Client: A phenylalanine near the start of this target, just after a proline, catches my eye. The protein is Replication factor A protein 3 from Galdieria, possibly just one domain, and the binder is a nanobody.

Target: MTTVSALPTEKAPFVNGSTIRQYVGKKVFIAGKVISLREGTLLVQTSDQQQLQIFGSRCTVGEGVPILCLVFVSPNGTATEIQTFPAGNNFDLNLYEEVSKFCNGPFASLF

Starting nanobody: DVQLVESGGGLVQPGGSLRLSCAASESSFSLYAWAWYRQGPGEQRELVAVIFGGGGAAYADSVKGRFTISRDNAKNMVYLLMSNLRPEDTAVYYCNRVGERPWGQGTQVTVSS

The two are predicted to dock like this:
Amino acid sequence: MTTVSALPTEKAPFVNGSTIRQYVGKKVFIAGKVISLREGTLLVQTSDQQQLQIFGSRCTVGEGVPILCLVFVSPNGTATEIQTFPAGNNFDLNLYEEVSKFCNGPFASLF
Amino acid sequence: DVQLVESGGGLVQPGGSLRLSCAASESSFSLYAWAWYRQGPGEQRELVAVIFGGGGAAYADSVKGRFTISRDNAKNMVYLLMSNLRPEDTAVYYCNRVGERPWGQGTQVTVSS
Repeated sequence: MTTVSALPTEKAPFVNGSTIRQYVGKKVFIAGKVISLREGTLLVQTSDQQQLQIFGSRCTVGEGVPILCLVFVSPNGTATEIQTFPAGNNFDLNLYEEVSKFCNGPFASLF
Repeated sequence: DVQLVESGGGLVQPGGSLRLSCAASESSFSLYAWAWYRQGPGEQRELVAVIFGGGGAAYADSVKGRFTISRDNAKNMVYLLMSNLRPEDTAVYYCNRVGERPWGQGTQVTVSS
């Protein structure tokens, strides 16, 4: 059961570092590997090898650990954490990137 | 780790239909996106369809219009309805939570006369 009321029922697309800016003002899922966490600011390396700052993070996992985040995309091109999901040892960022491209490539405007 | 059981495969003639099922033992099933993949003889595994938590779906071009992915959050089930099957759809079909690496045994679909 999730405490975030909108997450399971809203269309929150799966994005990467290259496509997240297309979603200003919306909620999206993004996966990455933790680079650092300092005073609630989470820096991740995204599935397409870009860097993203996520503000307001309550993430507790350490450097190098894959995570999946639901974030709000801000007008200034940054993101704010809504919820971080444990990715676990079985999460593969390359598989996530394939899904992200599948859902957001040349066909993104059709969805 | 998520435990998955794929089923519903079989031998079918061209033009036929099959419905694949994926049972997941996961208490947060409704939070996640789920995907079907397939791997044909001598081929690399390819993504076939994705269904999001909100019910939206995306499809590979090769199956668009013929396959429908769906989910039943109450039963923790993901389905793939395959219609108008062709010999090139012959493959082992796998279900998994998006981003997860361990694969189940899959279910074999064979389309031949």

Consultant: Every structure and binding change here comes from computer prediction, with no laboratory measurement. Numbering runs sequentially along each chain, without an antibody scheme. Each step is compared with the parent sequence, the best design so far.

Client: The first step is Leu31Asn in CDR1 with Gly56Val in CDR2. What do the old residues touch?

Consultant: That is unknown, since the starting nanobody has no reliable placement. The modelled interaction stays about level and the placement uncertain, so the parent stands.

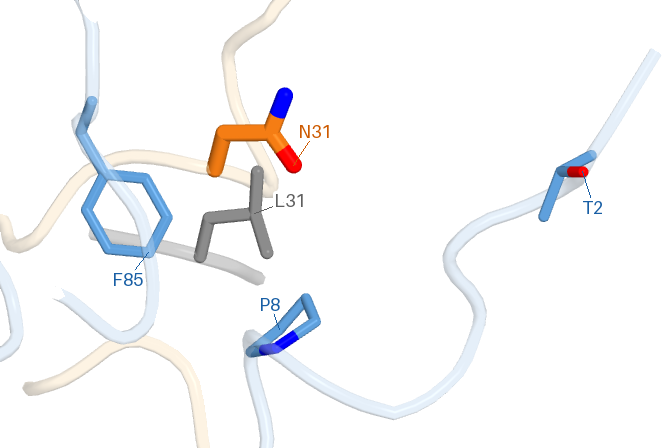
Leu31Asn near target Pro8 and Phe85, with the old side chain gray, the new one orange and target residues blue. Throughout, dashed lines are the polar contacts of just the one model drawn; a bond that most other predictions lack is treated as absent in the text.

Client: And Leu31Ser with Gly54Ala, in the same loops?

Consultant: Predicted binding again hardly moves. No dependable pose emerges, and neither change is kept.

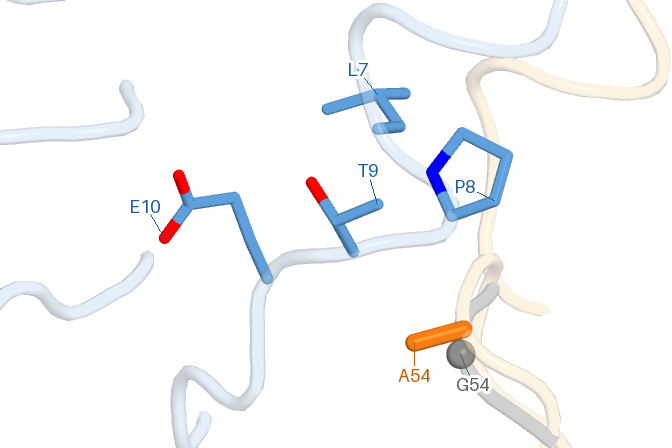
Gly54Ala beside target Leu7 through Glu10.

Client: What about Val98Gly and Arg101Ser in CDR3?

Consultant: The modelled interaction gets weaker. Both shorten side chains, but without a trustworthy pose the cause is unclear.

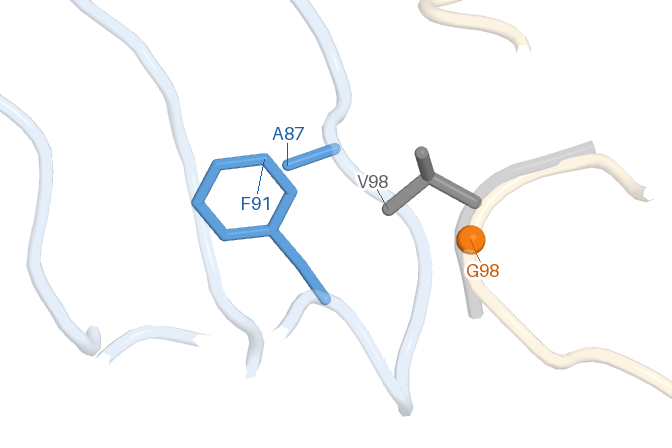
Val98Gly near target Ala87 and Phe91, with the old binder laid onto the new pose.

Client: Ser30Asp and Leu31Tyr in CDR1, plus Gly99Leu in CDR3?

Consultant: These also weaken predicted binding, with no reliable contacts to explain why.

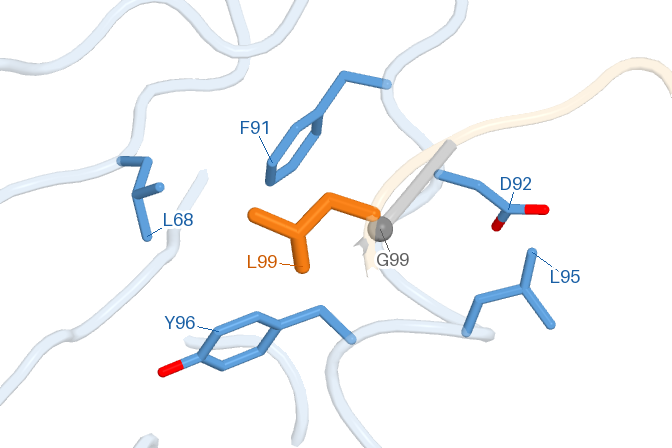
Gly99Leu near target Phe91, Asp92 and Tyr96.

Client: Suppose CDR3 takes larger residues: Val98Tyr, Gly99Met and Arg101Tyr.

Consultant: The modelled interaction weakens and the pose remains unsettled. The starting sequence is still the parent.

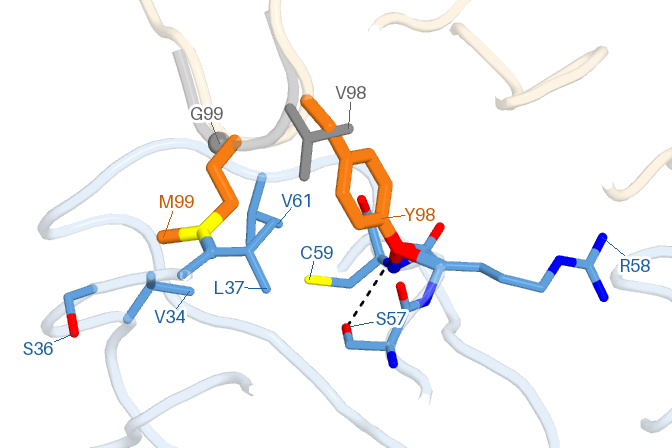
Val98Tyr and Gly99Met near target Leu37 and Arg58, with the old binder laid onto the new pose.

Client: Ser30Val in CDR1 with Gly53Phe in CDR2?

Consultant: The modelled interaction gets stronger, and this becomes the parent. A credible pose appears, with Val30 grazing target Leu7 and Phe53 lying against target Phe29. The added ring plausibly anchors the loop on a hydrophobic patch, though neither change is tried alone.

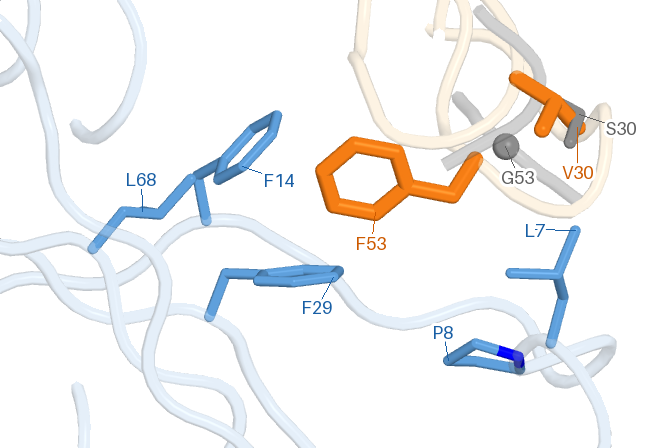
Gly53Phe and Ser30Val among target Leu7, Phe14, Phe29 and Leu68.

Client: Next come Tyr59His and Gly99Tyr. Tyr59 brushes target Phe102, while Gly99 forms a backbone-to-backbone hydrogen bond with target Asp92.

Consultant: Predicted binding weakens and the pose becomes doubtful, so both are dropped. Such a close backbone approach may leave little room for a ring at 99.

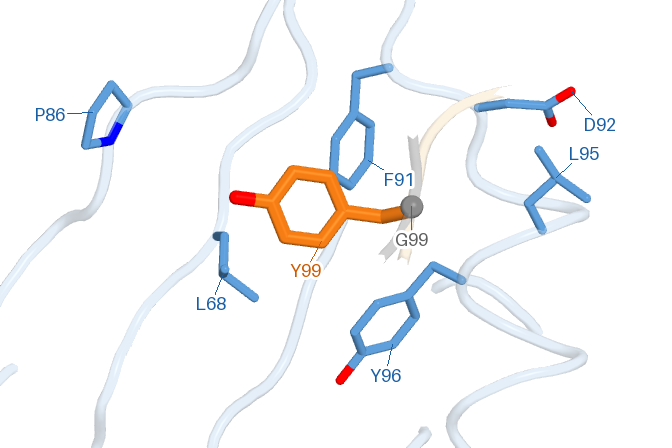
Gly99Tyr near target Asp92, Leu95 and Tyr96.

Client: Leu31Asn, Ala57Thr and Ala58Ser? Leu31 rests on target Leu7 and Ala58 on target Phe102, while Ala57 has no lasting contact.

Consultant: Together they strengthen the modelled interaction and are carried forward. Asn31 meets target Phe85, Ser58 stays on Phe102, and Thr57 remains free. The contacts don't single out a cause.

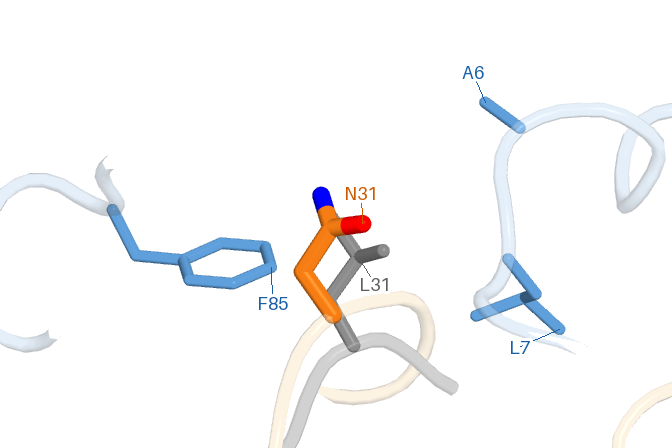
Leu31Asn beside target Leu7 and Phe85.

Client: How about Ala33Val and Gly54Ala? Ala33 sits on target Phe14, and Gly54 skims target Pro8 and Glu10.

Consultant: The modelled interaction is weaker, so the parent stays. Val33 still meets Phe14 and Ala54 skims Pro8 and Thr9. However, binder Tyr32 loses its hydrogen bond to the target Pro86 backbone, and binder Val50 leaves target Cys103. Extra bulk may nudge the nanobody out of place.

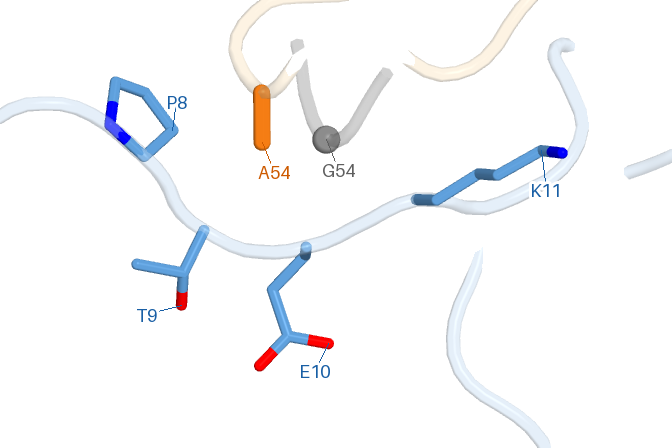
Gly54Ala beside target Pro8 through Lys11.

Client: Ala33Trp and Ser58Met, where the old residues lie against target Phe14 and Phe102 respectively?

Consultant: Predicted binding gets much weaker, with no credible pose left. Either position may be too cramped for a large side chain.

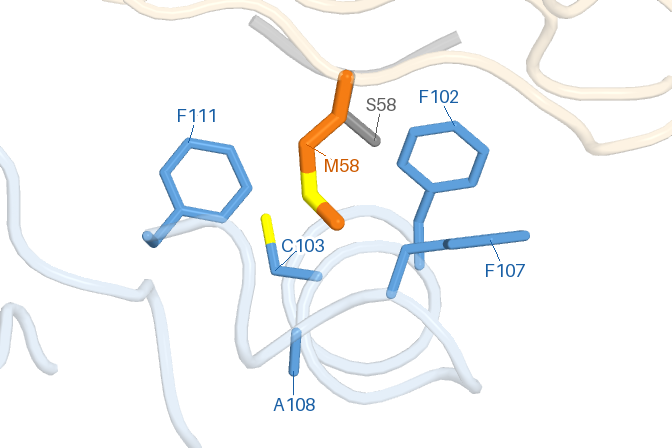
Ser58Met near target Phe102, Cys103 and Phe111.

Client: Gly55Asp and Tyr59Phe in CDR2? Gly55 has no regular partner, and Tyr59 just reaches target Phe102.

Consultant: This pair gives a stronger modelled interaction and a new parent. Asp55 stays free, Phe59 only brushes Phe102, and binder Val50 loses target Cys103, so the contacts leave the gain unexplained.

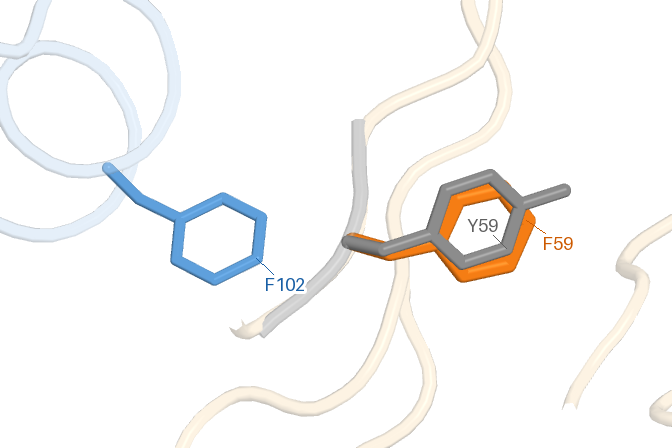
Tyr59Phe beside target Phe102.

Client: Now Phe29Asn and Phe52Arg. The binder's Phe29 makes no consistent contact, while Phe52 presses on target Phe14 and Cys103.

Consultant: The modelled interaction strengthens, and both are kept. Asn29 is free, and Arg52 lies on Phe14. Binder Val50 gains target Val99 and Cys103, and Ser58 gains Cys103, though binder Glu100 leaves target Phe91. Arginine's flexible stem may cover the ring while letting its neighbours settle closer.

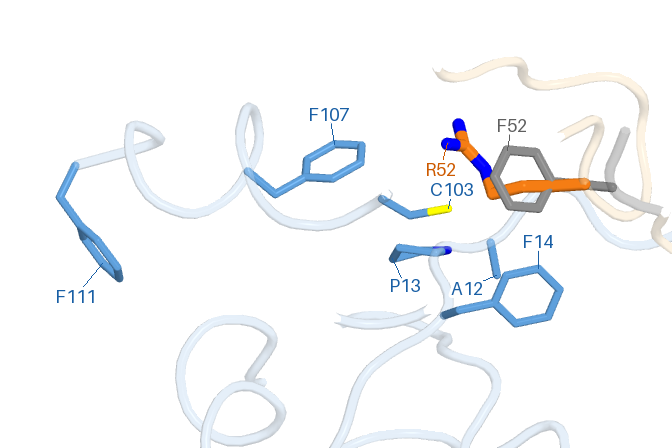
Phe52Arg near target Ala12, Phe14 and Cys103.

Client: Val50Tyr with Arg52Ile? Val50 nestles against target Val99, Phe102 and Cys103, and Arg52 against Phe14.

Consultant: A far weaker modelled interaction follows, and the pose is no longer reliable. Tyrosine may crowd the helix, or branched isoleucine may fit poorly over Phe14.

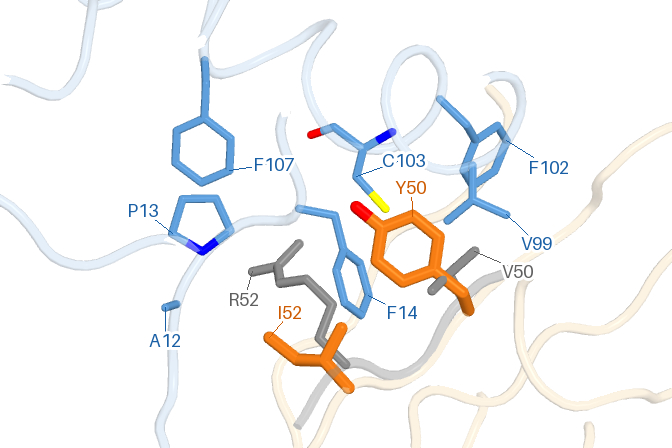
Val50Tyr and Arg52Ile near target Phe14, Val99 and Phe102, with the variant laid onto the earlier design's pose.

Client: Ser28Arg, Arg52Val and Val98Pro? Ser28 has no steady partner, Arg52 covers target Phe14, and Val98 touches target Phe14 and Val99.

Consultant: Predicted binding weakens sharply, and the parent stands. Arg28 grazes target Pro86, Val52 only skims Phe14 and Phe111, and Pro98 keeps just Val99. Binder Phe53 loses target Phe14 and Leu68, and binder Leu47 loses target Glu98. Uncovering Phe14 from several sides is a likely cause.

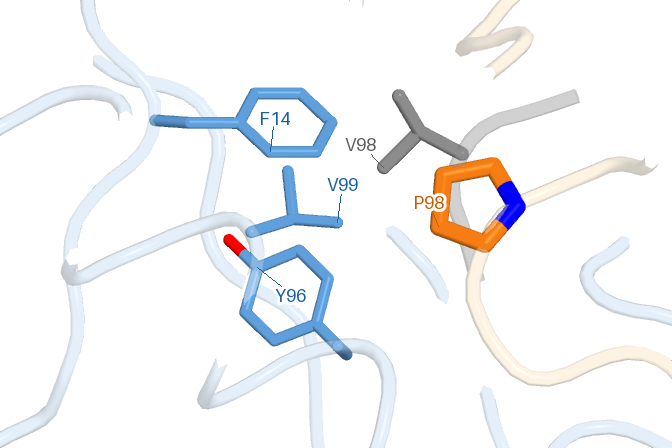
Val98Pro near target Phe14, Tyr96 and Val99.

Client: Gly56Val with Glu100Ser? Gly56 brushes target Lys11, and Glu100 lightly touches target Ala87, Asn90, Phe91 and Leu95.

Consultant: Here the modelled interaction gets stronger, making this the parent. Val56 rests against Lys11, while Ser100 grazes Asn90 and Leu95. Valine may use the lysine's hydrocarbon stem, and removing glutamate may ease repulsion from target Asp92. Gly56Val brings no evident gain in the first step, perhaps because that design lacks a settled pose.

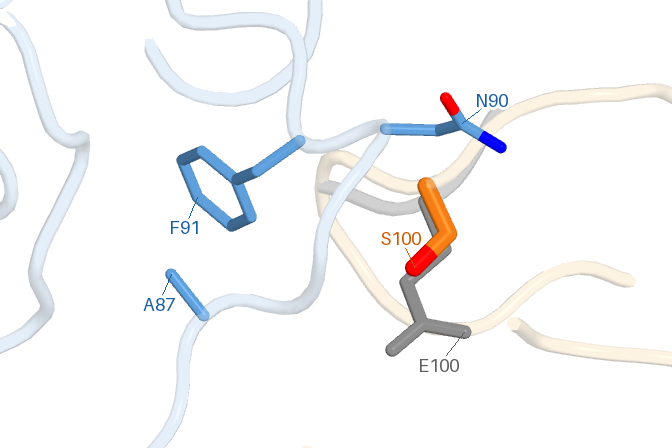
Glu100Ser near target Ala87, Asn90 and Phe91.

Client: Gly54Val, Arg97Ala and Arg101Leu? Gly54 skims target Thr9 through Lys11, and Arg97 grazes target Ala87. Arg101 lies on target Leu95 and Asp92, forming a salt bridge with the latter.

Consultant: The modelled interaction becomes much weaker. Val54 and Ala97 make no lasting contact. Leu101 keeps the packing and adds a backbone hydrogen bond with target Asn90, but cannot form the salt bridge. Binder Tyr32 gains target Phe29, while Phe53 loses Phe14 and Leu68. Both the lost charge pair and the shifted ring may matter.

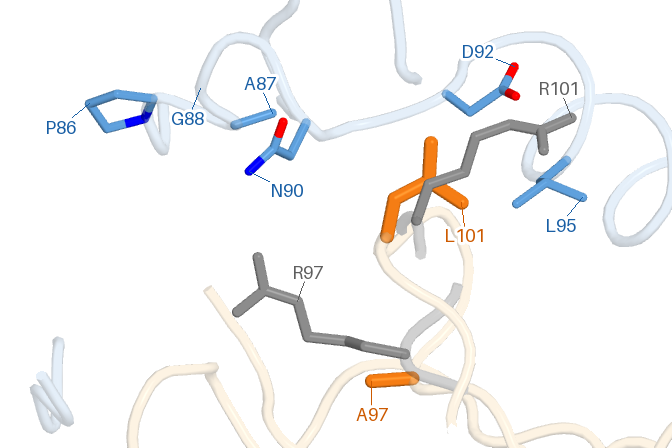
Arg101Leu and Arg97Ala near target Ala87, Asn90, Asp92 and Leu95.

Client: Arg52Trp with Arg97Asn? In this parent, Arg52 hydrogen-bonds to the target Ala12 backbone and lies on Phe14 and Cys103. Arg97 grazes target Ala87.

Consultant: They weaken predicted binding greatly. Trp52 spreads over target Pro13, Phe14, Cys103 and Phe111 without the hydrogen bond, and Asn97 is free. Binder Tyr32 gains Phe14, and Phe53 trades Leu68 for Glu10 and Lys11. Binder Asn31 loses target Leu7, and Leu47 loses Glu98. The broad ring may displace its neighbours, though the change at 97 could also be responsible.

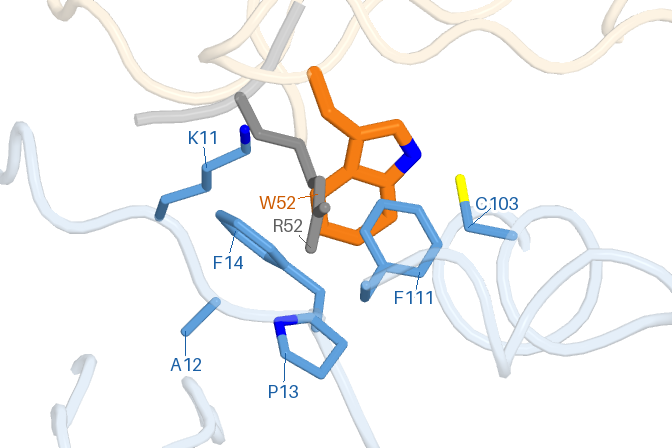
Arg52Trp among target Ala12, Phe14, Cys103 and Phe111.

Client: Phe59Gln and Arg97Tyr? The old residues only brush target Phe102 and Ala87 respectively.

Consultant: The result is a much weaker modelled interaction. Gln59 still brushes Phe102, and Tyr97 has no steady partner. Binder Tyr32 takes over target Leu68 from Phe53, while Phe53 takes Leu7 from Asn31. Every replacement of Arg97 accompanies Phe53 leaving Leu68, so it may support the loops, although it is never changed alone.

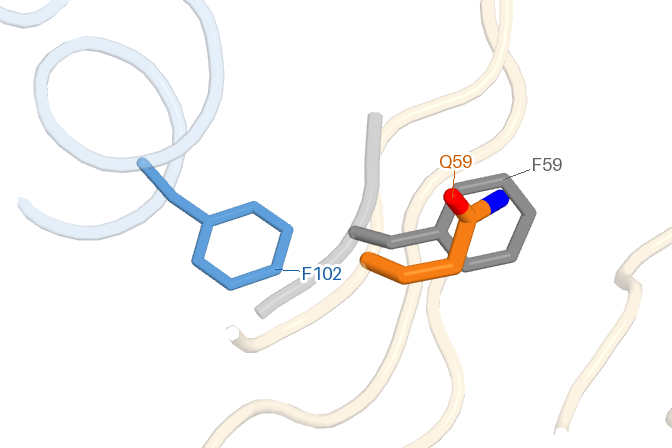
Phe59Gln beside target Phe102.

Client: Which design comes out best?

Consultant: The parent formed by Gly56Val and Glu100Ser. It also carries Phe29Asn, Ser30Val, Leu31Asn, Phe52Arg, Gly53Phe, Gly55Asp, Ala57Thr, Ala58Ser and Tyr59Phe. Its modelled interaction is far stronger than the starting nanobody's, with a confidently predicted interface.

Final nanobody: DVQLVESGGGLVQPGGSLRLSCAASESSNVNYAWAWYRQGPGEQRELVAVIRFGDVTSFADSVKGRFTISRDNAKNMVYLLMSNLRPEDTAVYYCNRVGSRPWGQGTQVTVSS

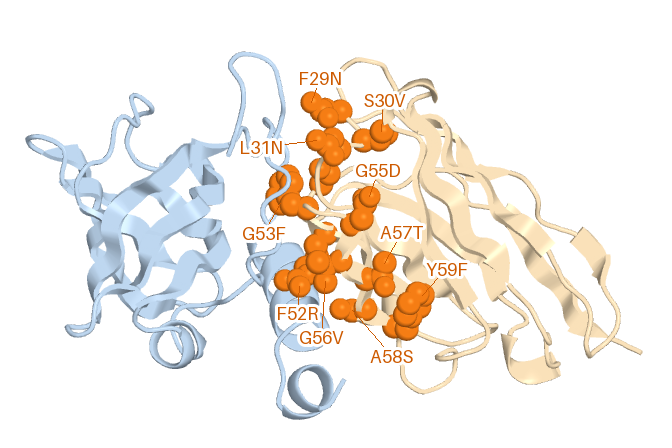
The final complex, with the target pale blue, the binder pale orange and side chains that differ from the start as orange spheres.

Client: So what does this target want from a binder?

Consultant: The predictions favor surrounding target Phe14 with a small Ala33, a compact Val98, an aromatic Phe53 that also reaches target Pro8, Phe29 and Leu68, and a long Arg52 that bonds to the Ala12 backbone. Along the target helix bearing Val99, Phe102 and Cys103, they favor modest side chains: binder Val50 and Ser58, with framework Leu47 and Ala60. At target Asp92, they favor Gly99 for the backbone bond and positive Arg101 for the salt bridge. Around the rim, binder Asn31 and Tyr32 meet target Leu7, Val56 meets Lys11, Lys64 meets Phe111, and Trp103 meets Leu95.

They disfavor added bulk at binder positions 33, 50, 54, 58 and 99, branched residues or tryptophan at 52, and replacing Arg97 or Arg101. Because the changes come in groups, each of these preferences remains an inference.